Interviewer: The target is the host attachment protein from Hyphomicrobiales.

Target sequence: MSTIRIPHGSVVLVCDGAKALILRNQGDAELINLIPVEVETEYQPPTRELGTDREGRVYQSQGDARSAVQQTDWHDRAEEAFVSHICEKLGALARDDGTSKLVLVAPPRILGNLRKQLDSPVRALIIAEVAKDLVKFPIPEIEHYLSQ

Starting binder: MSLEELIKETKRIIRELKRMGSGEEARELIDETPEYLYEAKEAKSEEERRKYREILRENKRKLEEFLREAQQ

Here is the predicted structure of the unmutated complex.
Amino acid sequence: MSTIRIPHGSVVLVCDGAKALILRNQGDAELINLIPVEVETEYQPPTRELGTDREGRVYQSQGDARSAVQQTDWHDRAEEAFVSHICEKLGALARDDGTSKLVLVAPPRILGNLRKQLDSPVRALIIAEVAKDLVKFPIPEIEHYLSQ
Amino acid sequence: MSLEELIKETKRIIRELKRMGSGEEARELIDETPEYLYEAKEAKSEEERRKYREILRENKRKLEEFLREAQQ
């Protein structure tokens, strides 16, 4: 199948490990028109908490990541937390908006993570998965890609 | 022009405006009109069909103006 059909009202998730566009198709399968519902960005790994709230004084707290290995671990956890957050948002939308169909657009690794973390009722709404990293494109270009 | 023809032509114009990029005012109409197109396609009664024919005729006219301006 060369062209996916995205019905009116479908939710389209476009994401990678650091950013997500949660969109709704207000058009139909012939004219896709994606309107943002939410835009989410990766939870940033904590930088050292500065105690400026009370005194405005700057201290170097110990215990923050001091090695490339620790920073790599934090990025992996940040990505996992980000995907978990996106799954929560999709679950909430499914409960609040009824049973809209769902299209997932993400790199293969992220698609696998999404399927693992999504609840069964939400997974049942999936009508298409597009293994592409499109989140960096403007919405009109995403629409164009999905219409081909 | 029939409702079905209005739907088809209005979709064509919106598709073309999206390809060309449009200003914010055109964007609002581009984002609003697809819902009307969907509702028009689903309309059953003659009263509803007349309602959407009038809405789409006017929206199509405005969109054509934006398209003409974009093509200068």
């Amino acid at each position: 199948m060369s062209t996916i059909r995205i019905p009116h009202g479908s939710v389209v998730l476009v994401c990678d490990g650091a950013k997500a566009l949660i969109l709704r198709n207000q058009g139909d399968a012939e004219l896709i028109n994606l309107i943002p519902v939410e835009v989410e960005t990766e939870y940033q790994p904590p930088t050292r908490e500065l105690g400026t709230d009370r005194e405005g004084r700057v201290y170097q707290s110990q215990g923050d990541a001091r090695s490339a290995v620790q920073q790599t671990d934090w990025h992996d956890r940040a990505e996992e937390a980000f995907v978990s957050h996106i799954c929560e948002k999709l679950g909430a939308l499914a409960r609040d908006d009824g049973t809209s169909k769902l299209v997932l657009v993400a790199p293969p690794r992220i698609l696998g993570n999404l399927r693992k973390q999504l609840d069964s009722p939400v997974r049942a709404l999936i009508i298409a998965e597009v293994a592409k990293d499109l989140v960096k494109f403007p919405i009109p270009e995403i629409e164009h890609y999905l219409s081909q | 022009m029939s409702l079905e023809e209005l739907i088809k032509e209005t979709k064509r114009i919106i598709r073309e405006l999206k390809r060309m990029g449009s200003g914010e005012e055109a964007r609002e109409l581009i984002d609003e009109t697809p819902e009307y197109l969907y509702e028009a396609k689903e309309a059953k009664s003659e009263e509803e069909r007349r309602k959407y024919r009038e809405i789409l005729r006017e929206n199509k006219r405005k969109l054509e103006e934006f398209l003409r301006e974009a093509q200068q």

Designer: All structures and binding effects here are predictions from modelled interfaces, not measurements.

Interviewer: What is the expected effect of the binder mutations K18S, I30Y and P34Q?

Designer: Predicted binding falls far below the starting design, our reference. K18, on binder helix 1, hydrogen-bonds to the target's I32 backbone and N33 and forms a salt bridge with E143. Serine lacks that reach and charge. On helix 2, I30 and P34 both lie by target N33, so larger replacements might crowd it. The variant has no reliable pose to check this against.

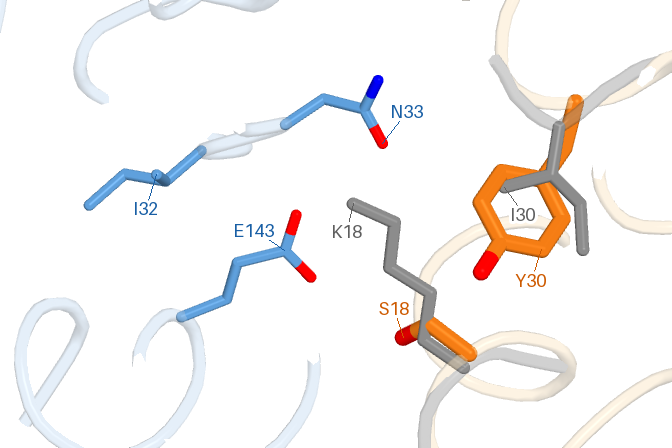
K18S and I30Y overlaid on the reference pose near target I32, N33 and E143, with old side chains gray, new ones orange and target residues blue. Dashes in these pictures mark polar contacts in a single prediction; some don't hold up in repeat predictions, and the text doesn't count them.

Interviewer: Would I14Q, D31L and L37I leave binding unaffected?

Designer: No, predicted binding drops sharply, with no dependable pose. In the reference, binder I14 rests against target L31, binder L37 grazes it, and binder D31 meets target I35. Polar glutamine may suit the target's leucine poorly, though no mutation is isolated.

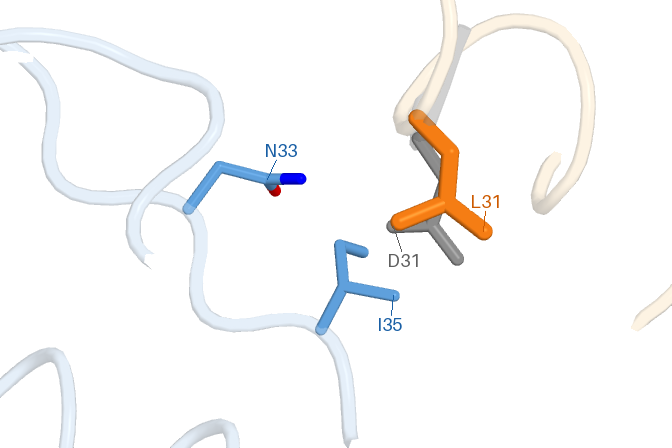
D31L overlaid on the reference pose, beside target N33 and I35.

Interviewer: Are R15V, I30A and E35D favourable or unfavourable?

Designer: Strongly unfavourable in the prediction, and the placement becomes uncertain. Valine's side chain cannot replace R15's hydrogen bond to the target's E30 backbone. The other mutations shorten side chains that only brush the target.

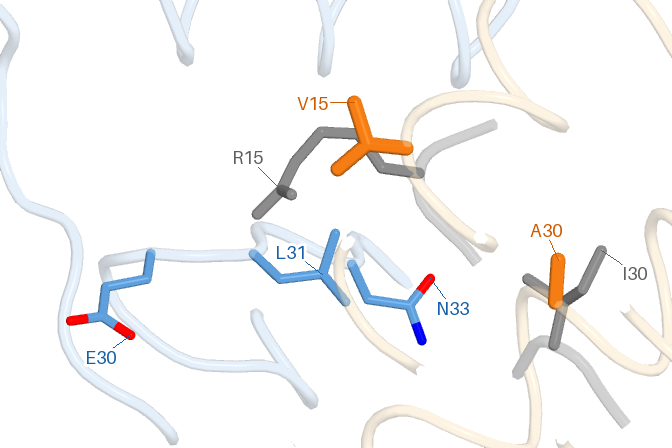
R15V and I30A near target E30, L31 and N33.

Interviewer: Are K11H and R27W likely to reinforce the interaction?

Designer: No, they are predicted to undermine it badly, leaving no clear pose. K11, on helix 1, pairs with the acidic D28 and E30 in a target loop and leans on target L31. Shorter, mostly neutral histidine probably cannot do the same. R27, on helix 2, makes only glancing contacts in this reference.

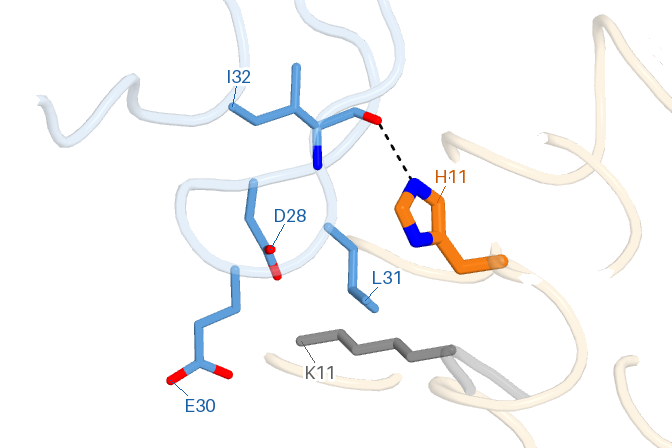
K11H beside target D28, E30, L31 and I32.

Interviewer: What should we expect from K11N and D31Q?

Designer: Much weaker predicted binding, without a trustworthy pose. Asparagine removes the charge behind K11's salt bridges, a plausible cost, while glutamine lengthens the side chain facing target I35.

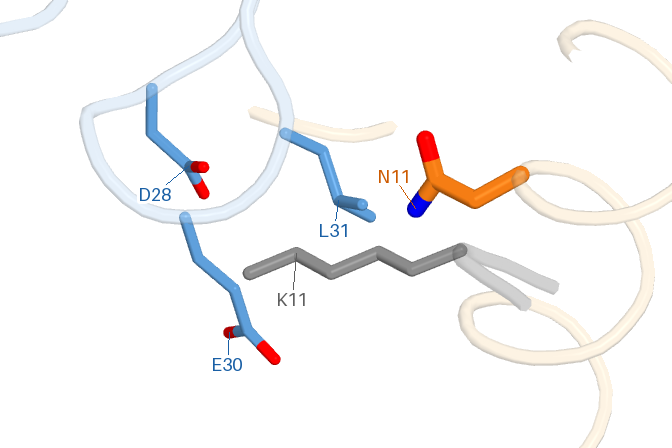
K11N beside target D28, E30 and L31.

Interviewer: Would binding stay the same with K11H, R27Y and E35Q?

Designer: No, it is predicted to fall steeply, with the pose unresolved. Binder R27 and E35 have little contact to lose, which points toward K11's salt bridges, although K11 is not changed alone.

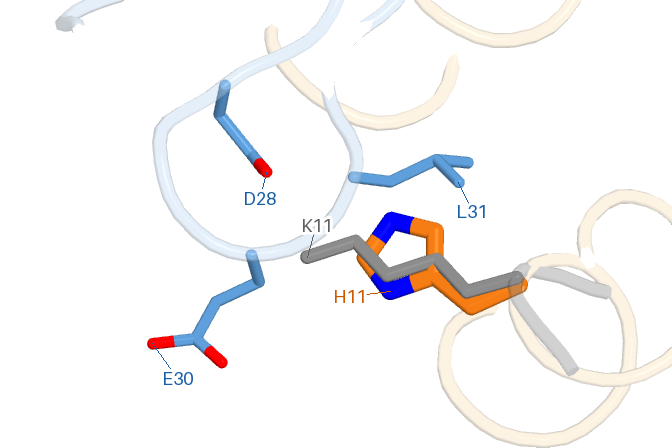
K11H with target D28, E30 and L31.

Interviewer: Do R15G, E35H and Y38F help or hurt?

Designer: They hurt predicted binding. Glycine loses R15's bond to the target's E30 backbone and may loosen helix 1. On helix 2, H35 stays peripheral and F38 keeps tyrosine's contact with target H8. A new backbone hydrogen bond from binder D31 to target N33 apparently does not compensate.

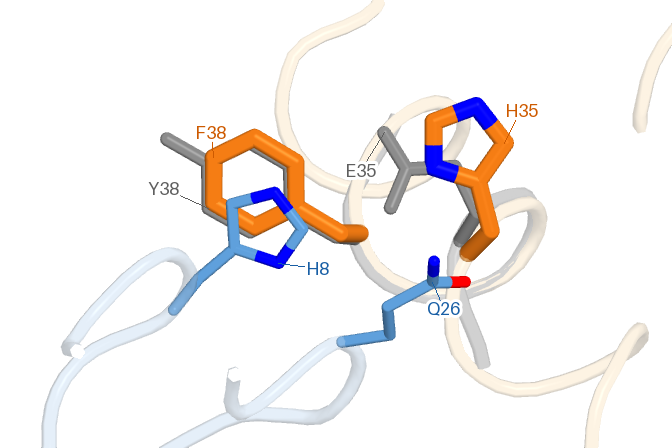
E35H and Y38F near target H8 and Q26.

Interviewer: Is the interaction likely to be reinforced by D31N and P34A?

Designer: Yes, it is predicted to be greatly reinforced, and this variant becomes the reference. Binder N31 keeps the contact with target I35 and adds a hydrogen bond to N33; unlike aspartate, its amide can donate as well as accept. A34 still sits against target N33, and removing proline may regularize helix 2. Elsewhere, binder R27 gains a bond to the target's L34 backbone, and binder K41 a salt bridge with D28. Either mutation, or both, could be responsible.

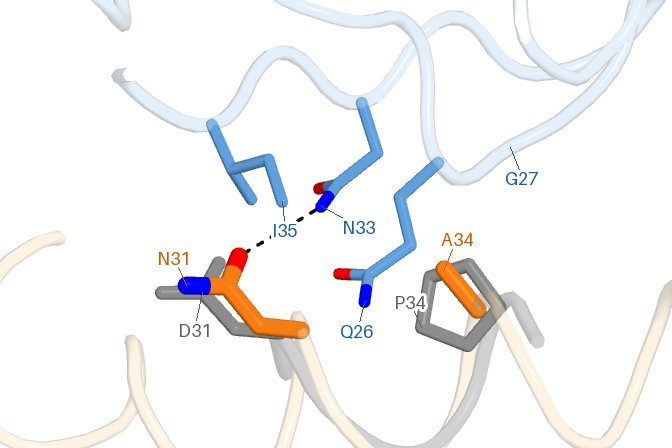
D31N and P34A near target Q26, G27, N33 and I35.

Interviewer: What is the expected effect of R15N and Y38H?

Designer: Essentially none is predicted, so the reference stays. Binder R15 now only skims the target, whereas N15 bonds to its E30 backbone. H38 adds a hydrogen bond to target H8. Other contacts appear too, but K41's salt bridge disappears, so gains and losses may cancel.

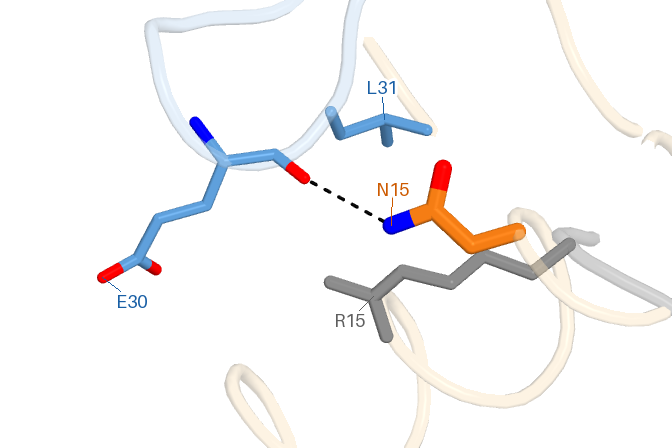
R15N beside target E30 and L31.

Interviewer: Would R27D and I30Y leave binding unchanged?

Designer: No, modelled binding drops a long way. Binder R27 holds the target's L34 backbone and E143, while D27 makes no lasting contact, plausibly because it is short and repelled by E143. Y30 only grazes target N33 and P140.

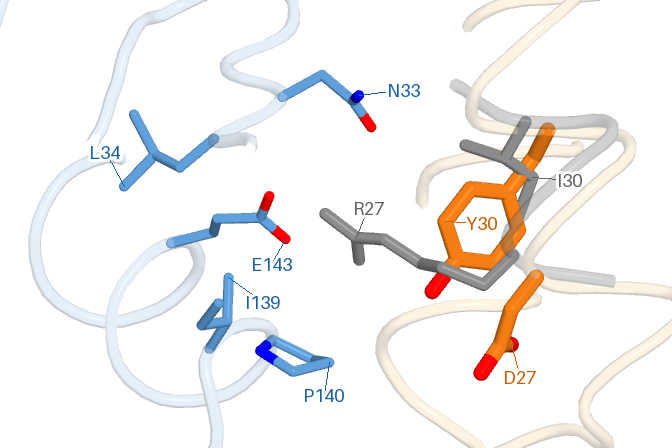
R27D and I30Y near target N33, L34, P140 and E143.

Interviewer: Are K8Q, E24P and Y38W favourable or unfavourable?

Designer: Favourable, by the prediction, and all three enter the reference. Tryptophan keeps the contact with target H8, and its larger ring also reaches D28. Binder Q8 scarcely meets target E30, and position 24 has no stable contact before or after. W38 is thus the likeliest contributor, but it is not isolated.

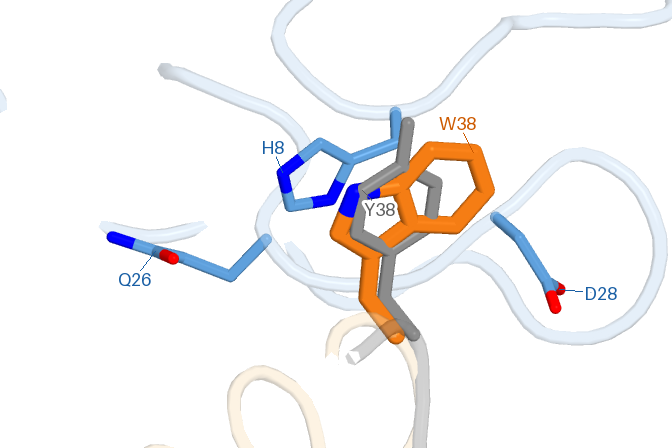
Y38W beside target H8, Q26 and D28.

Interviewer: Are R27Q and W38Y likely to strengthen the interaction?

Designer: No, it is expected to weaken greatly. Q27 bonds to target N33 but gives up arginine's links to L34 and E143, and Y38 no longer reaches target D28. Binder K18 also loses its bond to the target's I32 backbone.

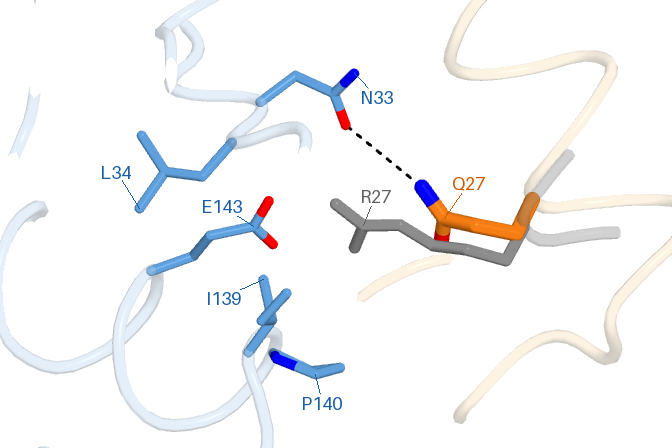
R27Q near target N33, L34 and E143.

Interviewer: What should R15L, K18Y and N31S do to binding?

Designer: They are expected to diminish it severely, and no credible pose emerges. Binder K18 and N31 both hydrogen-bond to target N33 in the reference. Tyrosine lacks the charge to pair with target E143, and serine may be too short. R15 has little contact to lose.

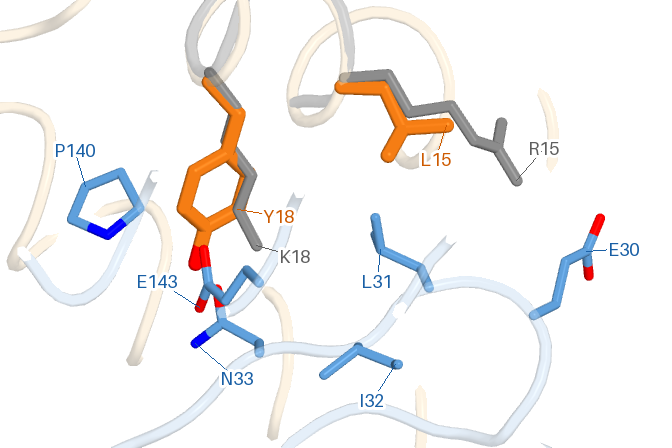
K18Y and R15L overlaid on the reference pose, near target E30, I32, N33 and E143.

Interviewer: Is binding unaffected by I14M and A34G?

Designer: No, a large drop is predicted. M14 still lies against target L31, but G34 loses alanine's contact with target N33, and binder R27 loses its bond to the L34 backbone. Glycine's missing methyl group and greater flexibility could explain both losses.

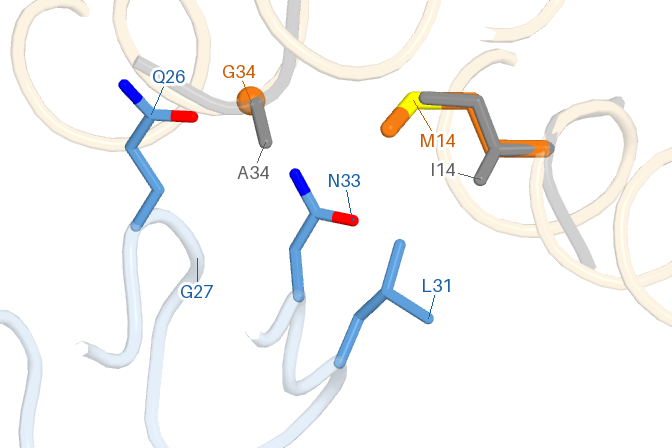
A34G and I14M near target Q26, L31 and N33.

Interviewer: Do K18N, E35R and K41N favour or disfavour binding?

Designer: They are predicted to disfavour it heavily, leaving the pose uncertain. The asparagines remove charges that pair with target E143 and D28. Arginine at peripheral position 35, near target Q26, seems no substitute, suggesting that the placement of positive charge matters.

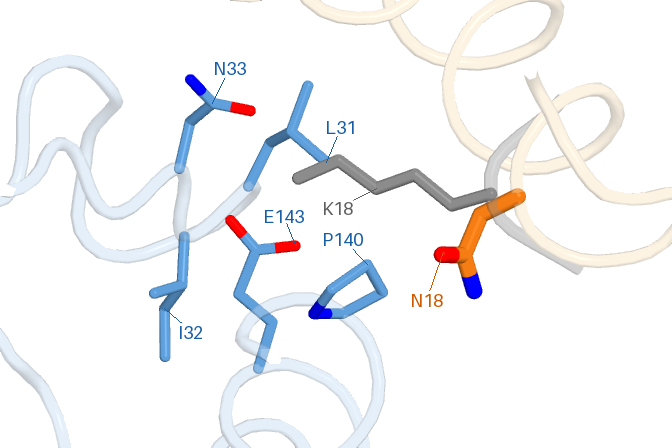
K18N overlaid on the reference pose, near target I32, N33 and E143.

Interviewer: Would Q8D, N31E and A34L reinforce the interaction?

Designer: No, the modelled interaction is much weaker. E31 loses asparagine's contacts with target N33 and I35, bonding through its backbone to Q26 instead. L34 touches target Q26 as well as N33, but its bulk may shift the helix, since binder W38 loses D28. D8 makes no consistent contact.

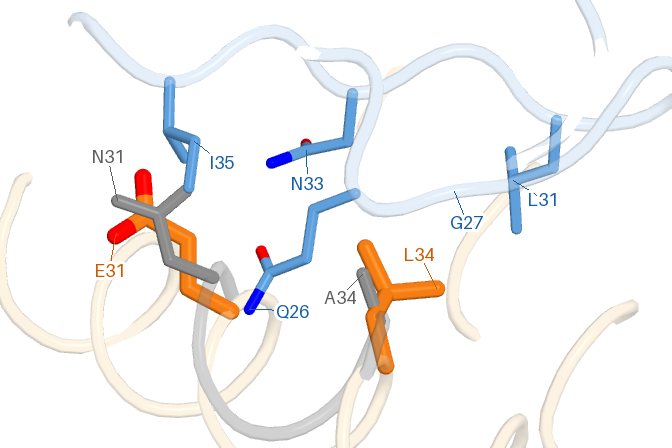
A34L and N31E near target Q26, N33 and I35.

Interviewer: What effect is expected from N31T and W38Q?

Designer: A large loss of predicted binding. T31 preserves the contacts with target N33 and I35, but Q38 keeps only H8, and binder A34 comes away from N33. Losing the broad aromatic ring may be the main cost.

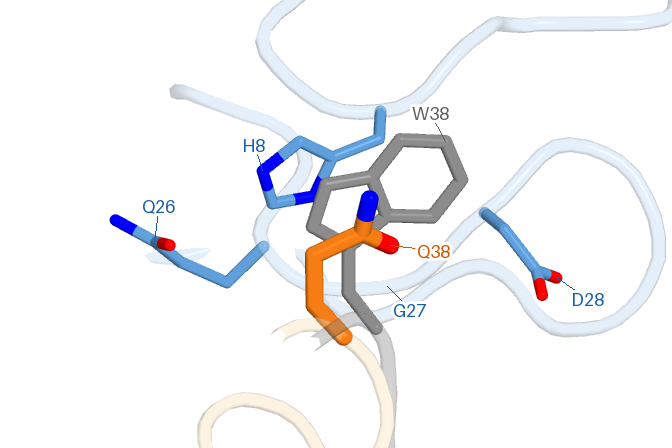
W38Q beside target H8, Q26 and D28.

Interviewer: Would A34Q and W38T leave binding as it is?

Designer: No, predicted binding falls sharply. Q34 adds packing against target L31 and a hydrogen bond to its backbone, but T38 misses target D28, and binder R27 loses its bond to L34. The added contacts apparently cannot make up for those lost.

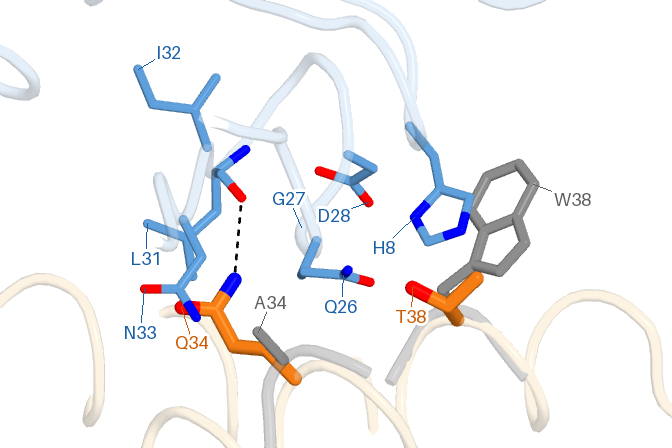
A34Q and W38T near target H8, D28, L31 and N33.

Interviewer: Which design is best overall?

Designer: The one carrying K8Q, E24P, D31N, P34A and Y38W, which is predicted to bind far better than the start, with a confidently modelled interface.

Final sequence: MSLEELIQETKRIIRELKRMGSGPEARELINETAEYLWEAKEAKSEEERRKYREILRENKRKLEEFLREAQQ

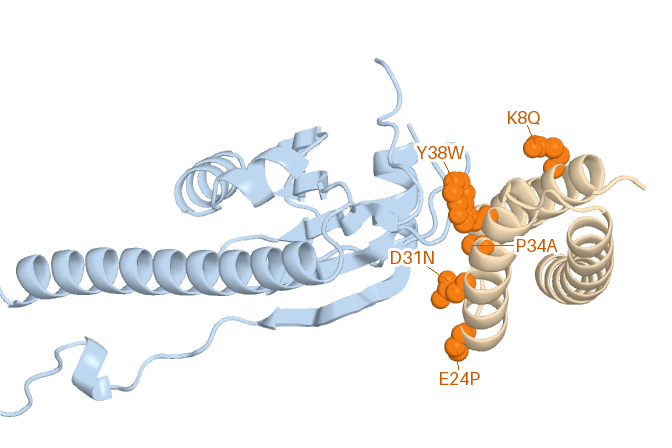
The final complex, with the target pale blue, the binder pale orange and side chains that differ from the start as orange spheres.

Interviewer: What does this target want from a binder?

Designer: The predictions favour long, positive side chains at both ends of the site: binder K11 and K41 by the target's acidic D28 and E30 loop, and binder K18 and R27 by E143, where they also bond to the target's backbone. Between them, they favour hydrophobic I14 against target L31, a neutral amide at binder position 31 facing N33 and I35, and small, helix-friendly alanine at position 34. A broad aromatic at binder position 38 spans target H8 and D28.

They disfavour removing those positive charges, placing acids at binder positions 27 or 31, using glycine, proline or bulky residues at 34, and shrinking W38. Because the mutations come in groups, each preference is an inference.